Client: The target is the transcriptional regulator MraZ from the PVC group: MDGMEQGVFVGTYRHALDPKRRLTIPSEWRALMAETNRVYVIPGIEERCLYVYTAQEMTRRMQKVRDLSVADEKARTLLRQVASQASSAVWDSQGRIRINDALLEHAGIEAQVVLSGAFFRFEVWSPGEFDRVSRESAEGGLAEAARYAGF

The starting design is a 72-residue minibinder: NIIQKLSLAMFLVIFEMDDDDEDEVKKAKKKVFKFMEKMEKGGSEDDEKEGKELLKMLKKMYKRIKKKNLNQ

The two are predicted to dock like this:
């Protein structure tokens, strides 16, 4: 019953935001979230990007956060600080979501996005920041295939 | 704001860790929470340096965890 088959987020997708500044989650990725259309968006650290978690993954990982926060005033301060910077979003029948302007500004996103799979989550980047970080990582070789696929 | 940055970094480290990381992350949490308590009681110039070093530690830890997750 709990032998969950883990679909993972892989691949790189590039597109322009639509006129209402919405991005499209690929249909392959939406299939991994068939029970809900809600995601949670958290700003990255040092990297100017956004981390997007499924509702299921957020629920599962929040248990570790709650375990660490039991009866600790500093944990409440930590959680308050994070919650003020995060957001939830729902995608519509065409797979589009709107990410609030503060988060888009954090990631330096203006007109175009790169959606990059990261297995248990995906990431949203501006093309310039994604290409810069991928180039710096190319010494290890892991990002080179994604960069070529994304043109 | 160093507290805001430390909070987000600590959260992401906890959020992305697996069982193999737990002991290291708990130690980092103790250091970060002790620092946050000191800052609530009135910080000093040395506290800014300490906060930056803690942030560097968390970012290094996060990068290691992220790399490990990609290799799985």
């Amino acid at each position: 019953m709990d032998g969950m088959e883990q679909g993972v987020f892989v691949g790189t997708y590039r597109h322009a935001l639509d006129p209402k500044r919405r991005l499209t989650i690929p249909s392959e990725w939406r299939a991994l979230m068939a029970e809900t259309n809600r995601v949670y968006v958290i700003p990255g650290i040092e990297e100017r990007c956004l981390y997007v978690y499924t509702a299921q993954e957020m629920t599962r990982r929040m248990q570790k956060v709650r375990d660490l926060s039991v009866a600790d005033e500093k944990a409440r301060t930590l959680l308050r600080q994070v919650a003020s910077q995060a957001s939830s979003a729902v995608w519509d029948s065409q797979g589009r979501i709107r990410i609030n302007d503060a988060l888009l500004e954090h990631a330096g996103i203006e007109a175009q996005v790169v959606l990059s799979g990261a297995f248990f989550r995906f990431e949203v980047w501006s093309p310039g920041e994604f290409d810069r970080v991928s180039r710096e990582s190319a010494e290890g070789g892991l990002a080179e295939a994604a960069r070529y696929a994304g043109f | 704001n160093i507290i805001q940055k430390l909070s987000l970094a600590m959260f992401l480290v906890i959020f992305e860790m697996d069982d193999d990381d737990e002991d290291e992350v708990k130690k980092a949490k103790k250091k970060v929470f002790k620092f946050m308590e000191k800052m609530e009681k009135g910080g000093s110039e040395d506290d800014e340096k300490e906060g930056k070093e803690l942030l560097k530690m968390l970012k290094k830890m996060y990068k290691r965890i992220k790399k490990k997750n990609l290799n799985q």

Where do they meet?

Consultant: The binder's first helix lies along a hydrophobic patch formed by the target's Ile42, Ile45, Val65, Leu78 and Val82, beside a polar region around Glu46, Tyr51 and Arg121. Its second helix covers the target's Leu68 and Lys74, and its third reaches Glu46 and Glu47. All structures and binding changes here are model predictions, not measurements. Each mutant is compared with the reference, the best design so far.

Client: What about F11D/D18E/K59Y? Phe11 sits among the target's Ile42, Val65, Leu79 and Val82, Asp18 has no steady contact, and Lys59 touches the target's Glu46.

Consultant: Predicted affinity falls. The pose shifts, and Asp11 loses much of the ring's packing. Putting a charge in that greasy pocket is the likeliest cost, though the edits are not separated.

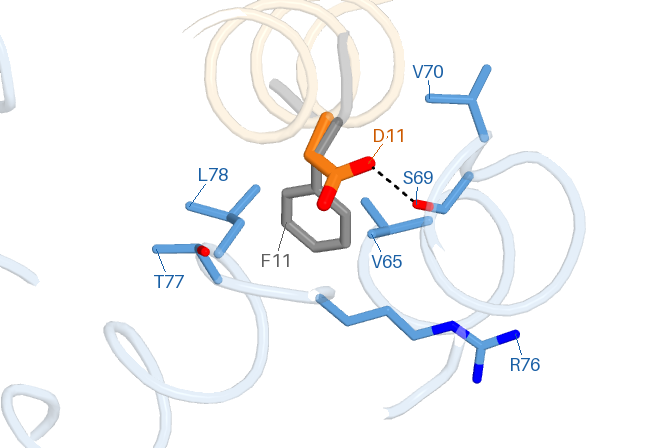
F11D near the target's Val65, Ser69 and Leu78, with the old binder laid onto the new pose (old side chain gray, new orange, target blue). In every panel, a dashed line is a polar contact in that particular model; the text counts only contacts that most of the models share.

Client: And F33Y/K63R/K66V? Phe33 rests on the target's Lys74, Ala75 and Leu78, Lys63 is free, and Lys66 pairs with the target's Glu47.

Consultant: The calculation disfavors it. Tyr33 loses the target's Ala75, and Val66 cannot form the salt bridge; either could matter.

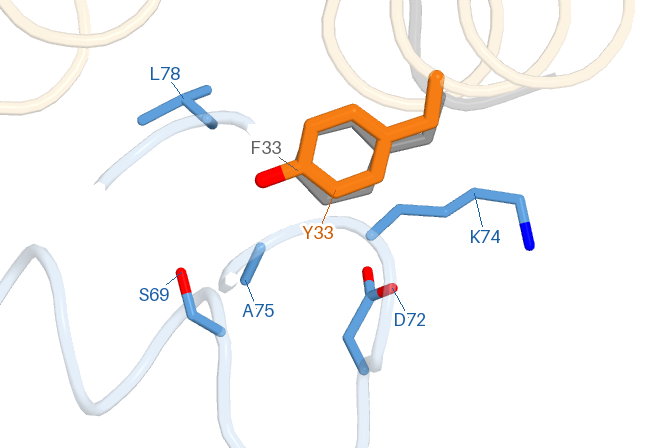
F33Y beside the target's Lys74, Ala75 and Leu78.

Client: Take N1S/L12N/F33Y/E37D. Asn1 is free, while Leu12 touches the target's Ile45 and Tyr51, Phe33 its Ala75, and Glu37 its Lys74.

Consultant: This is a poorer predicted binder. Asp37 gains a salt bridge to the target's Lys74 and Tyr33 a hydrogen bond to its Ser69, but packing on Ile45 and Ala75 goes, perhaps outweighing them.

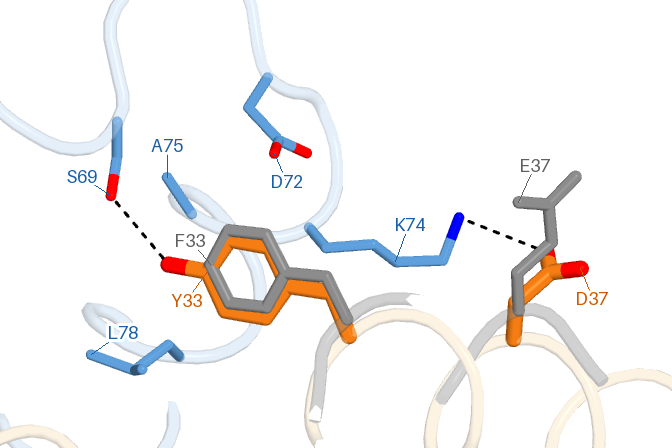
F33Y and E37D near the target's Ser69, Lys74 and Ala75.

Client: How does L12N/F15Y/F35I/E37D fare? Leu12 and Glu37 start as before, Phe15 lies against the target's Tyr53, Met58 and Arg61, and Phe35 has no steady contact.

Consultant: Predicted affinity rises sharply, and this becomes the reference. Asn12 now hydrogen-bonds to the target's Glu46, Tyr51 and Arg121, Tyr15 reaches its Glu57 and Arg121, and Asp37 pairs with its Lys74. L12N and E37D also appeared in the previous mutant, so context matters; Asn12 and Tyr15 may suit this polar region together.

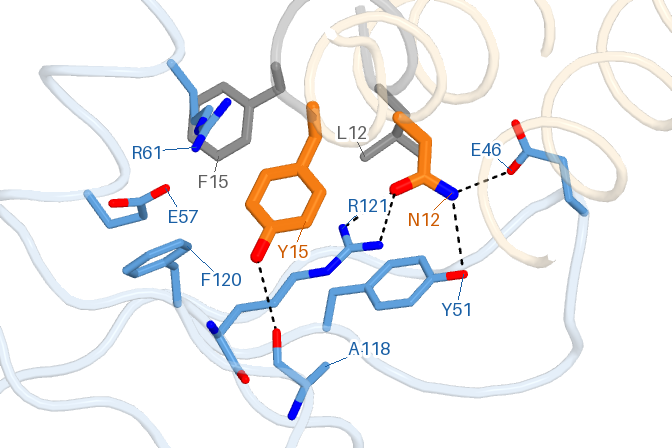
F15Y and L12N among the target's Glu46, Tyr51, Arg61 and Arg121.

Client: What of K29L/K34S/Q72N? Only Lys29 touches the target, at Leu68 and Ser69.

Consultant: It is predicted to be beneficial, and all three edits carry forward. Leu29 keeps the same neighbors, plausibly matching the target's Leu68 better than a charged residue does, though contacts alone don't explain the gain.

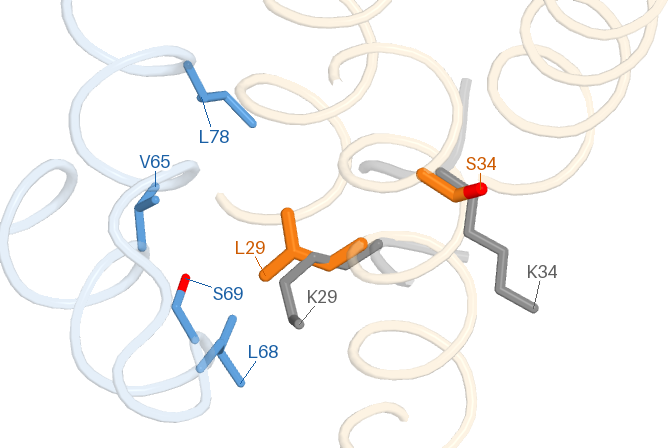
K29L and K34S, with the target's Leu68 and Ser69.

Client: Consider I14Y/E22L/V32L/K66R. Ile14 contacts the target's Lys64, Val65 and Leu68, Glu22 its Leu68, and Lys66 its Glu47, while Val32 grazes its Leu78.

Consultant: The calculation strongly disfavors it and gives no reliable placement for the binder. Tyr14 might be too bulky, but there are no trustworthy contacts to check.

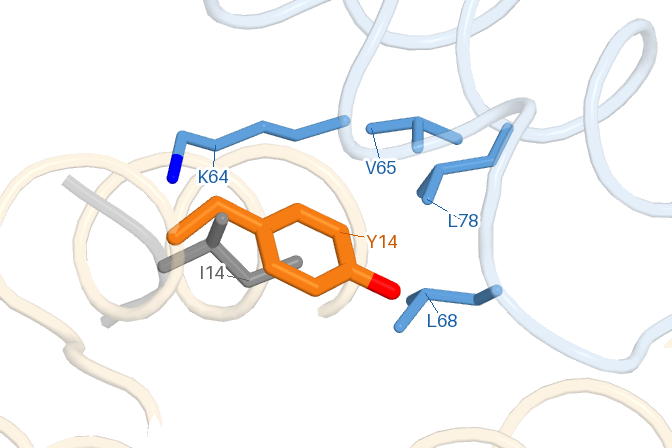
I14Y with the target's Lys64, Val65 and Leu68.

Client: And N12R/D37S? Asn12 hydrogen-bonds to the target's Tyr51 and Arg121, and Asp37 pairs with its Lys74.

Consultant: Predicted affinity falls steeply. Arg12 finds the target's Glu47 but loses the bond to Arg121, and Ser37 gives up the salt bridge. Both short polar residues probably fitted better.

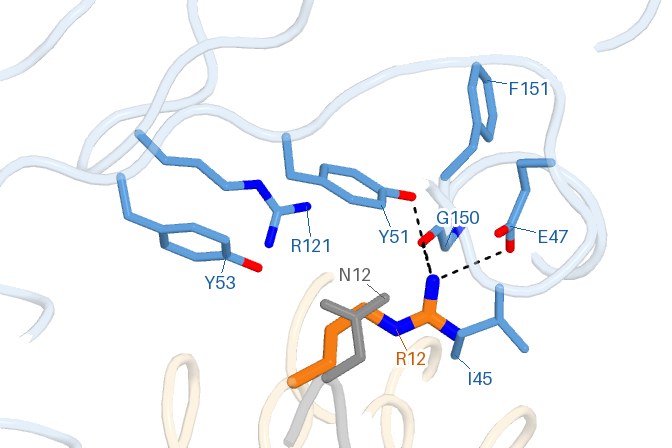
N12R near the target's Glu47, Tyr51 and Arg121.

Client: What happens with M36V/Y62M? Met36 lies on the target's Lys74, Thr77 and Leu78, and Tyr62 hydrogen-bonds to its Glu47 and Tyr51.

Consultant: That is expected to hurt badly. Val36 only brushes the target's Thr77, and Met62 makes no lasting contact, suggesting that lost reach and the missing hydroxyl are costly.

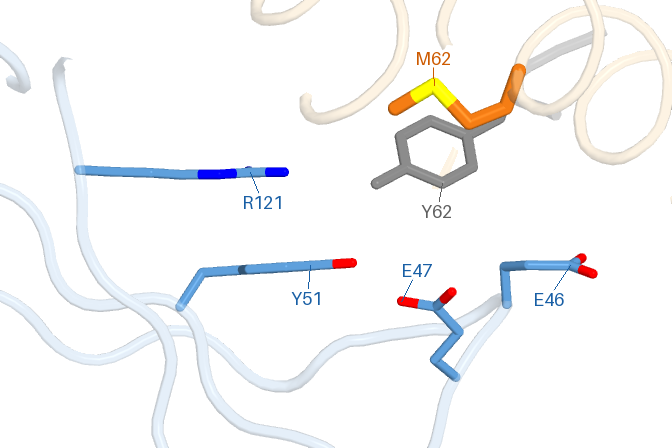
Y62M near the target's Glu46, Glu47 and Tyr51.

Client: How about S7N/L8F/E22R/F33I? Ser7 touches the target's Gln81, Leu8 its Ile45 and Val82, Glu22 its Leu68, and Phe33 the stretch from Ser69 to Leu78.

Consultant: It is a much poorer predicted binder. Phe8 reaches the target's Ile42 and Pro43 but leaves Ile45, while Ile33 keeps only Lys74. The binder's Phe11 also loses the target's Val65, so the helix may be displaced.

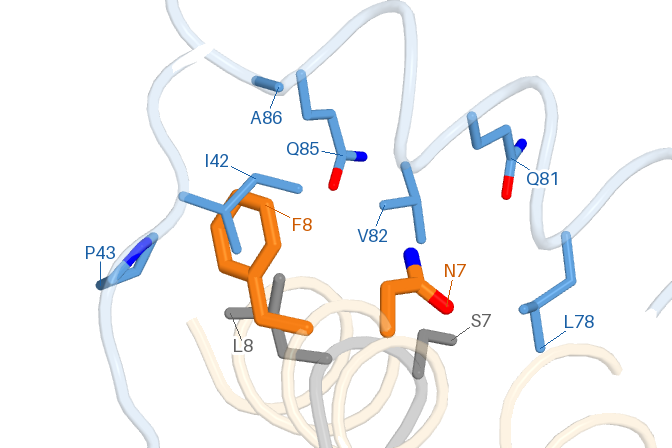
L8F and S7N near the target's Ile42, Pro43, Gln81 and Val82.

Client: Take N12L/F33Y/E40A. Asn12 bonds to the target's Tyr51 and Arg121, Phe33 has those same neighbors, and Glu40 is free.

Consultant: This is predicted to be deleterious. Leu12 trades hydrogen bonds for packing, and Tyr33 again loses the target's Ala75. Every F33Y mutant has been disfavored, hinting that the hydroxyl fits poorly, though it never comes alone.

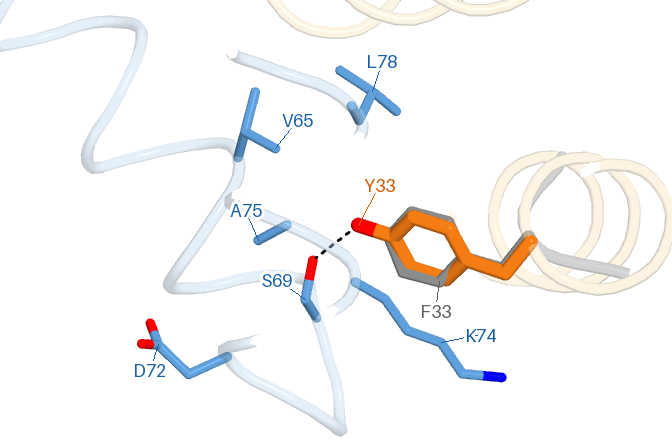
F33Y near the target's Ser69, Ala75 and Leu78.

Client: And K5R/E16M? Lys5 grazes the target's Ile45, and Glu16 pairs with its Arg121.

Consultant: The pair is predicted to be neutral, so the reference stays. Met16 loses the salt bridge, which seems dispensable, perhaps because the binder's Tyr62 picks up a hydrogen bond to the same arginine.

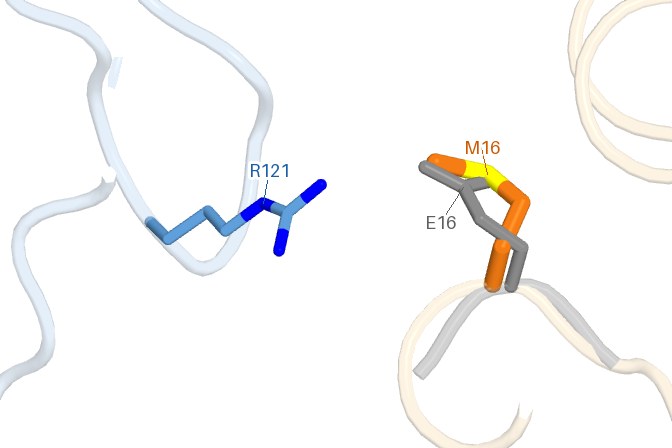
E16M beside the target's Arg121.

Client: What about L8Y/L55N/K66R? Leu8 contacts the target's Ile45, Val82 and Gln85, Leu55 skims its Ile45, and Lys66 pairs with its Glu47.

Consultant: Predicted affinity falls a long way. Tyr8 hydrogen-bonds to the backbone of the target's Pro43 but leaves Val82, and Arg66 adds a salt bridge to its Glu123 while nearing the like-charged Arg121. Crowding or repulsion may outweigh the new bonds.

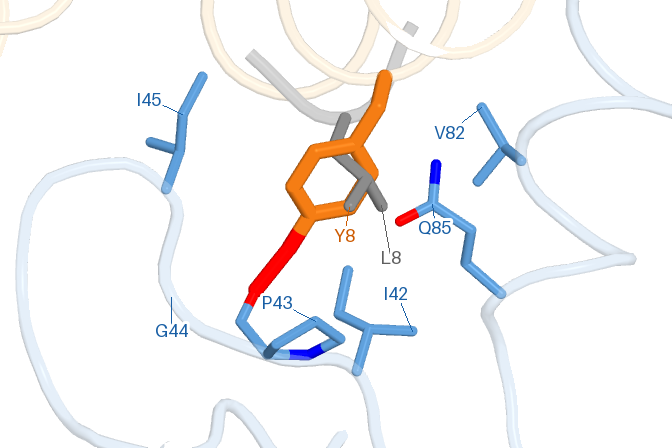
L8Y among the target's Pro43, Ile45 and Val82.

Client: Consider E22A/K59R. Glu22 rests on the target's Leu68, and Lys59 on its Glu46.

Consultant: The calculation disfavors this mutant. Arg59 keeps its contact, while Ala22 no longer reaches the target, a possible cause.

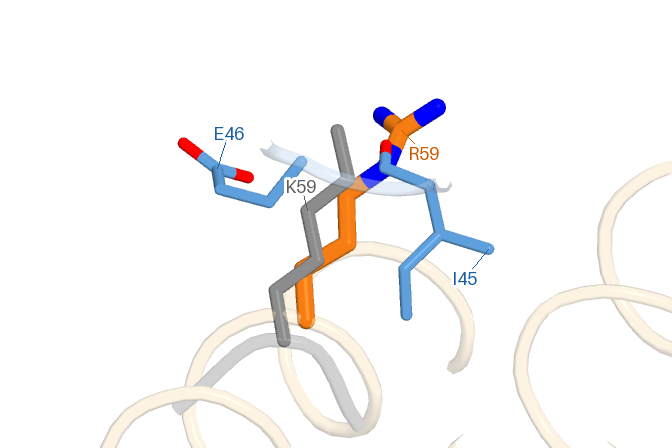
K59R beside the target's Ile45 and Glu46.

Client: How does L8M/E22M/M36V/K66E do? The old residues touch the target's Val82, Leu68, Thr77 and Glu47, respectively.

Consultant: It is expected to hurt severely, and no dependable pose emerges. Glu66 could repel the target's Glu47, but that is only chemical inference.

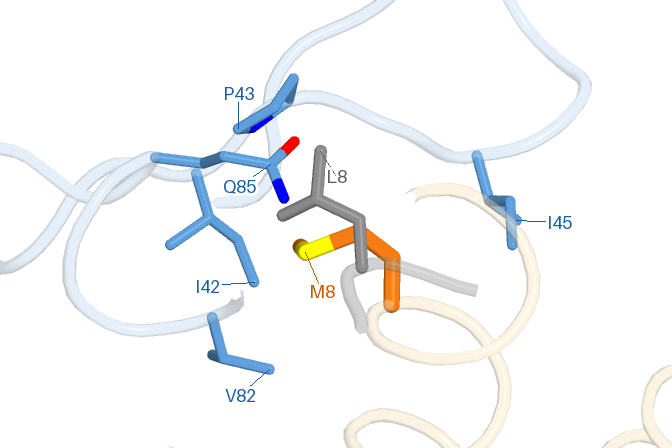
L8M with the target's Ile45, Val82 and Gln85.

Client: And Q4G/K5I? Gln4 packs against the target's Gln85 and makes a backbone hydrogen bond with it, while Lys5 grazes its Ile45.

Consultant: The calculation favors it, making it the new reference. Gly4 keeps the hydrogen bond, and Ile5 settles against the target's Ile45. That hydrophobic pairing is a plausible reason, though glycine may contribute.

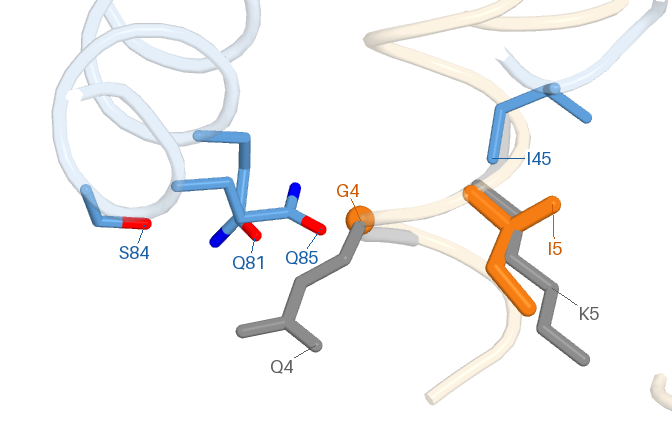
Q4G and K5I near the target's Ile45 and Gln85.

Client: What of G4A/S7G/L8M/L55F? Gly4 bonds to the target's Gln85, Ser7 touches its Leu78 and Gln81, and Leu8 its Ile45 and Val82, while Leu55 skims Ile45.

Consultant: This is a far poorer predicted binder. Ala4 loses the hydrogen bond, Gly7 hardly makes contact, and Met8, Phe55 and the unedited Ile5 all leave the target's Ile45. The start of the helix probably sits less snugly.

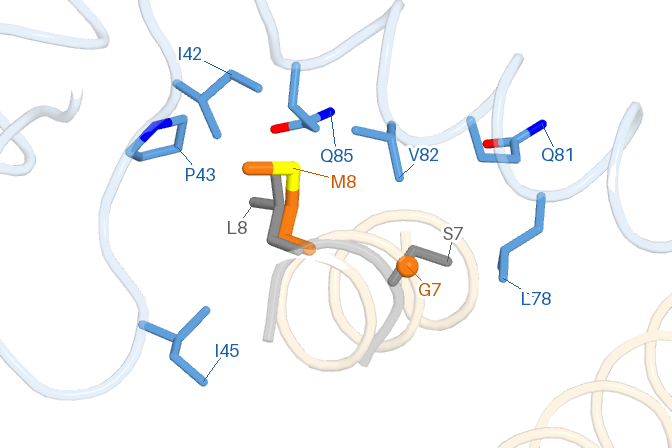
L8M and S7G near the target's Ile45, Leu78 and Val82.

Client: Which design is best overall?

Consultant: The one carrying Q4G/K5I/L12N/F15Y/K29L/K34S/F35I/E37D/Q72N, a far better predicted binder than the start, with a confidently modelled interface: NIIGILSLAMFNVIYEMDDDDEDEVKKALKKVFSIMDKMEKGGSEDDEKEGKELLKMLKKMYKRIKKKNLNN

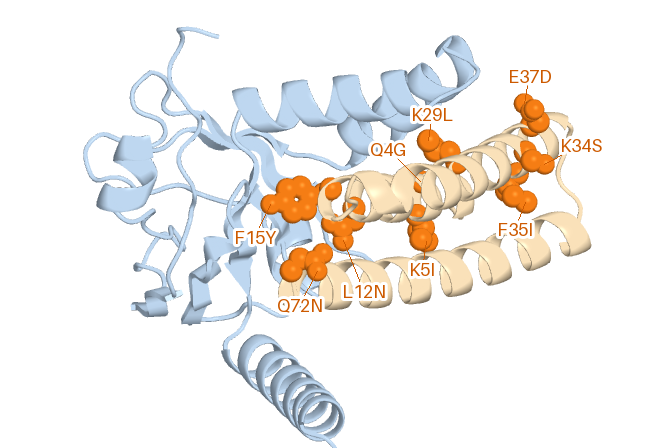
The final complex, with the target pale blue, the binder pale orange and side chains changed from the start as orange spheres.

Client: So what does this target want?

Consultant: The predictions favor hydrophobic binder residues along the first helix: Phe11 in the central pocket, Ile5 and Leu8 on the target's Ile45, and Ile14 on its Val65. The polar region suits hydrogen-bonding side chains, namely the binder's Asn12, Tyr15 and Tyr62, with Tyr15 reaching the target's backbone around Phe120. On the second helix, they favor Leu29, Phe33 and Met36 over the target's Leu68 to Leu78 surface. The binder's Asp37 and Lys66 complement the target's Lys74 and Glu47.

They disfavor mutants that put a charge at binder position 11, replace Leu8 or Phe33, shorten Met36, or strip hydrogen bonds from positions 12 and 62. Since edits always came in groups, these preferences are inferred rather than isolated.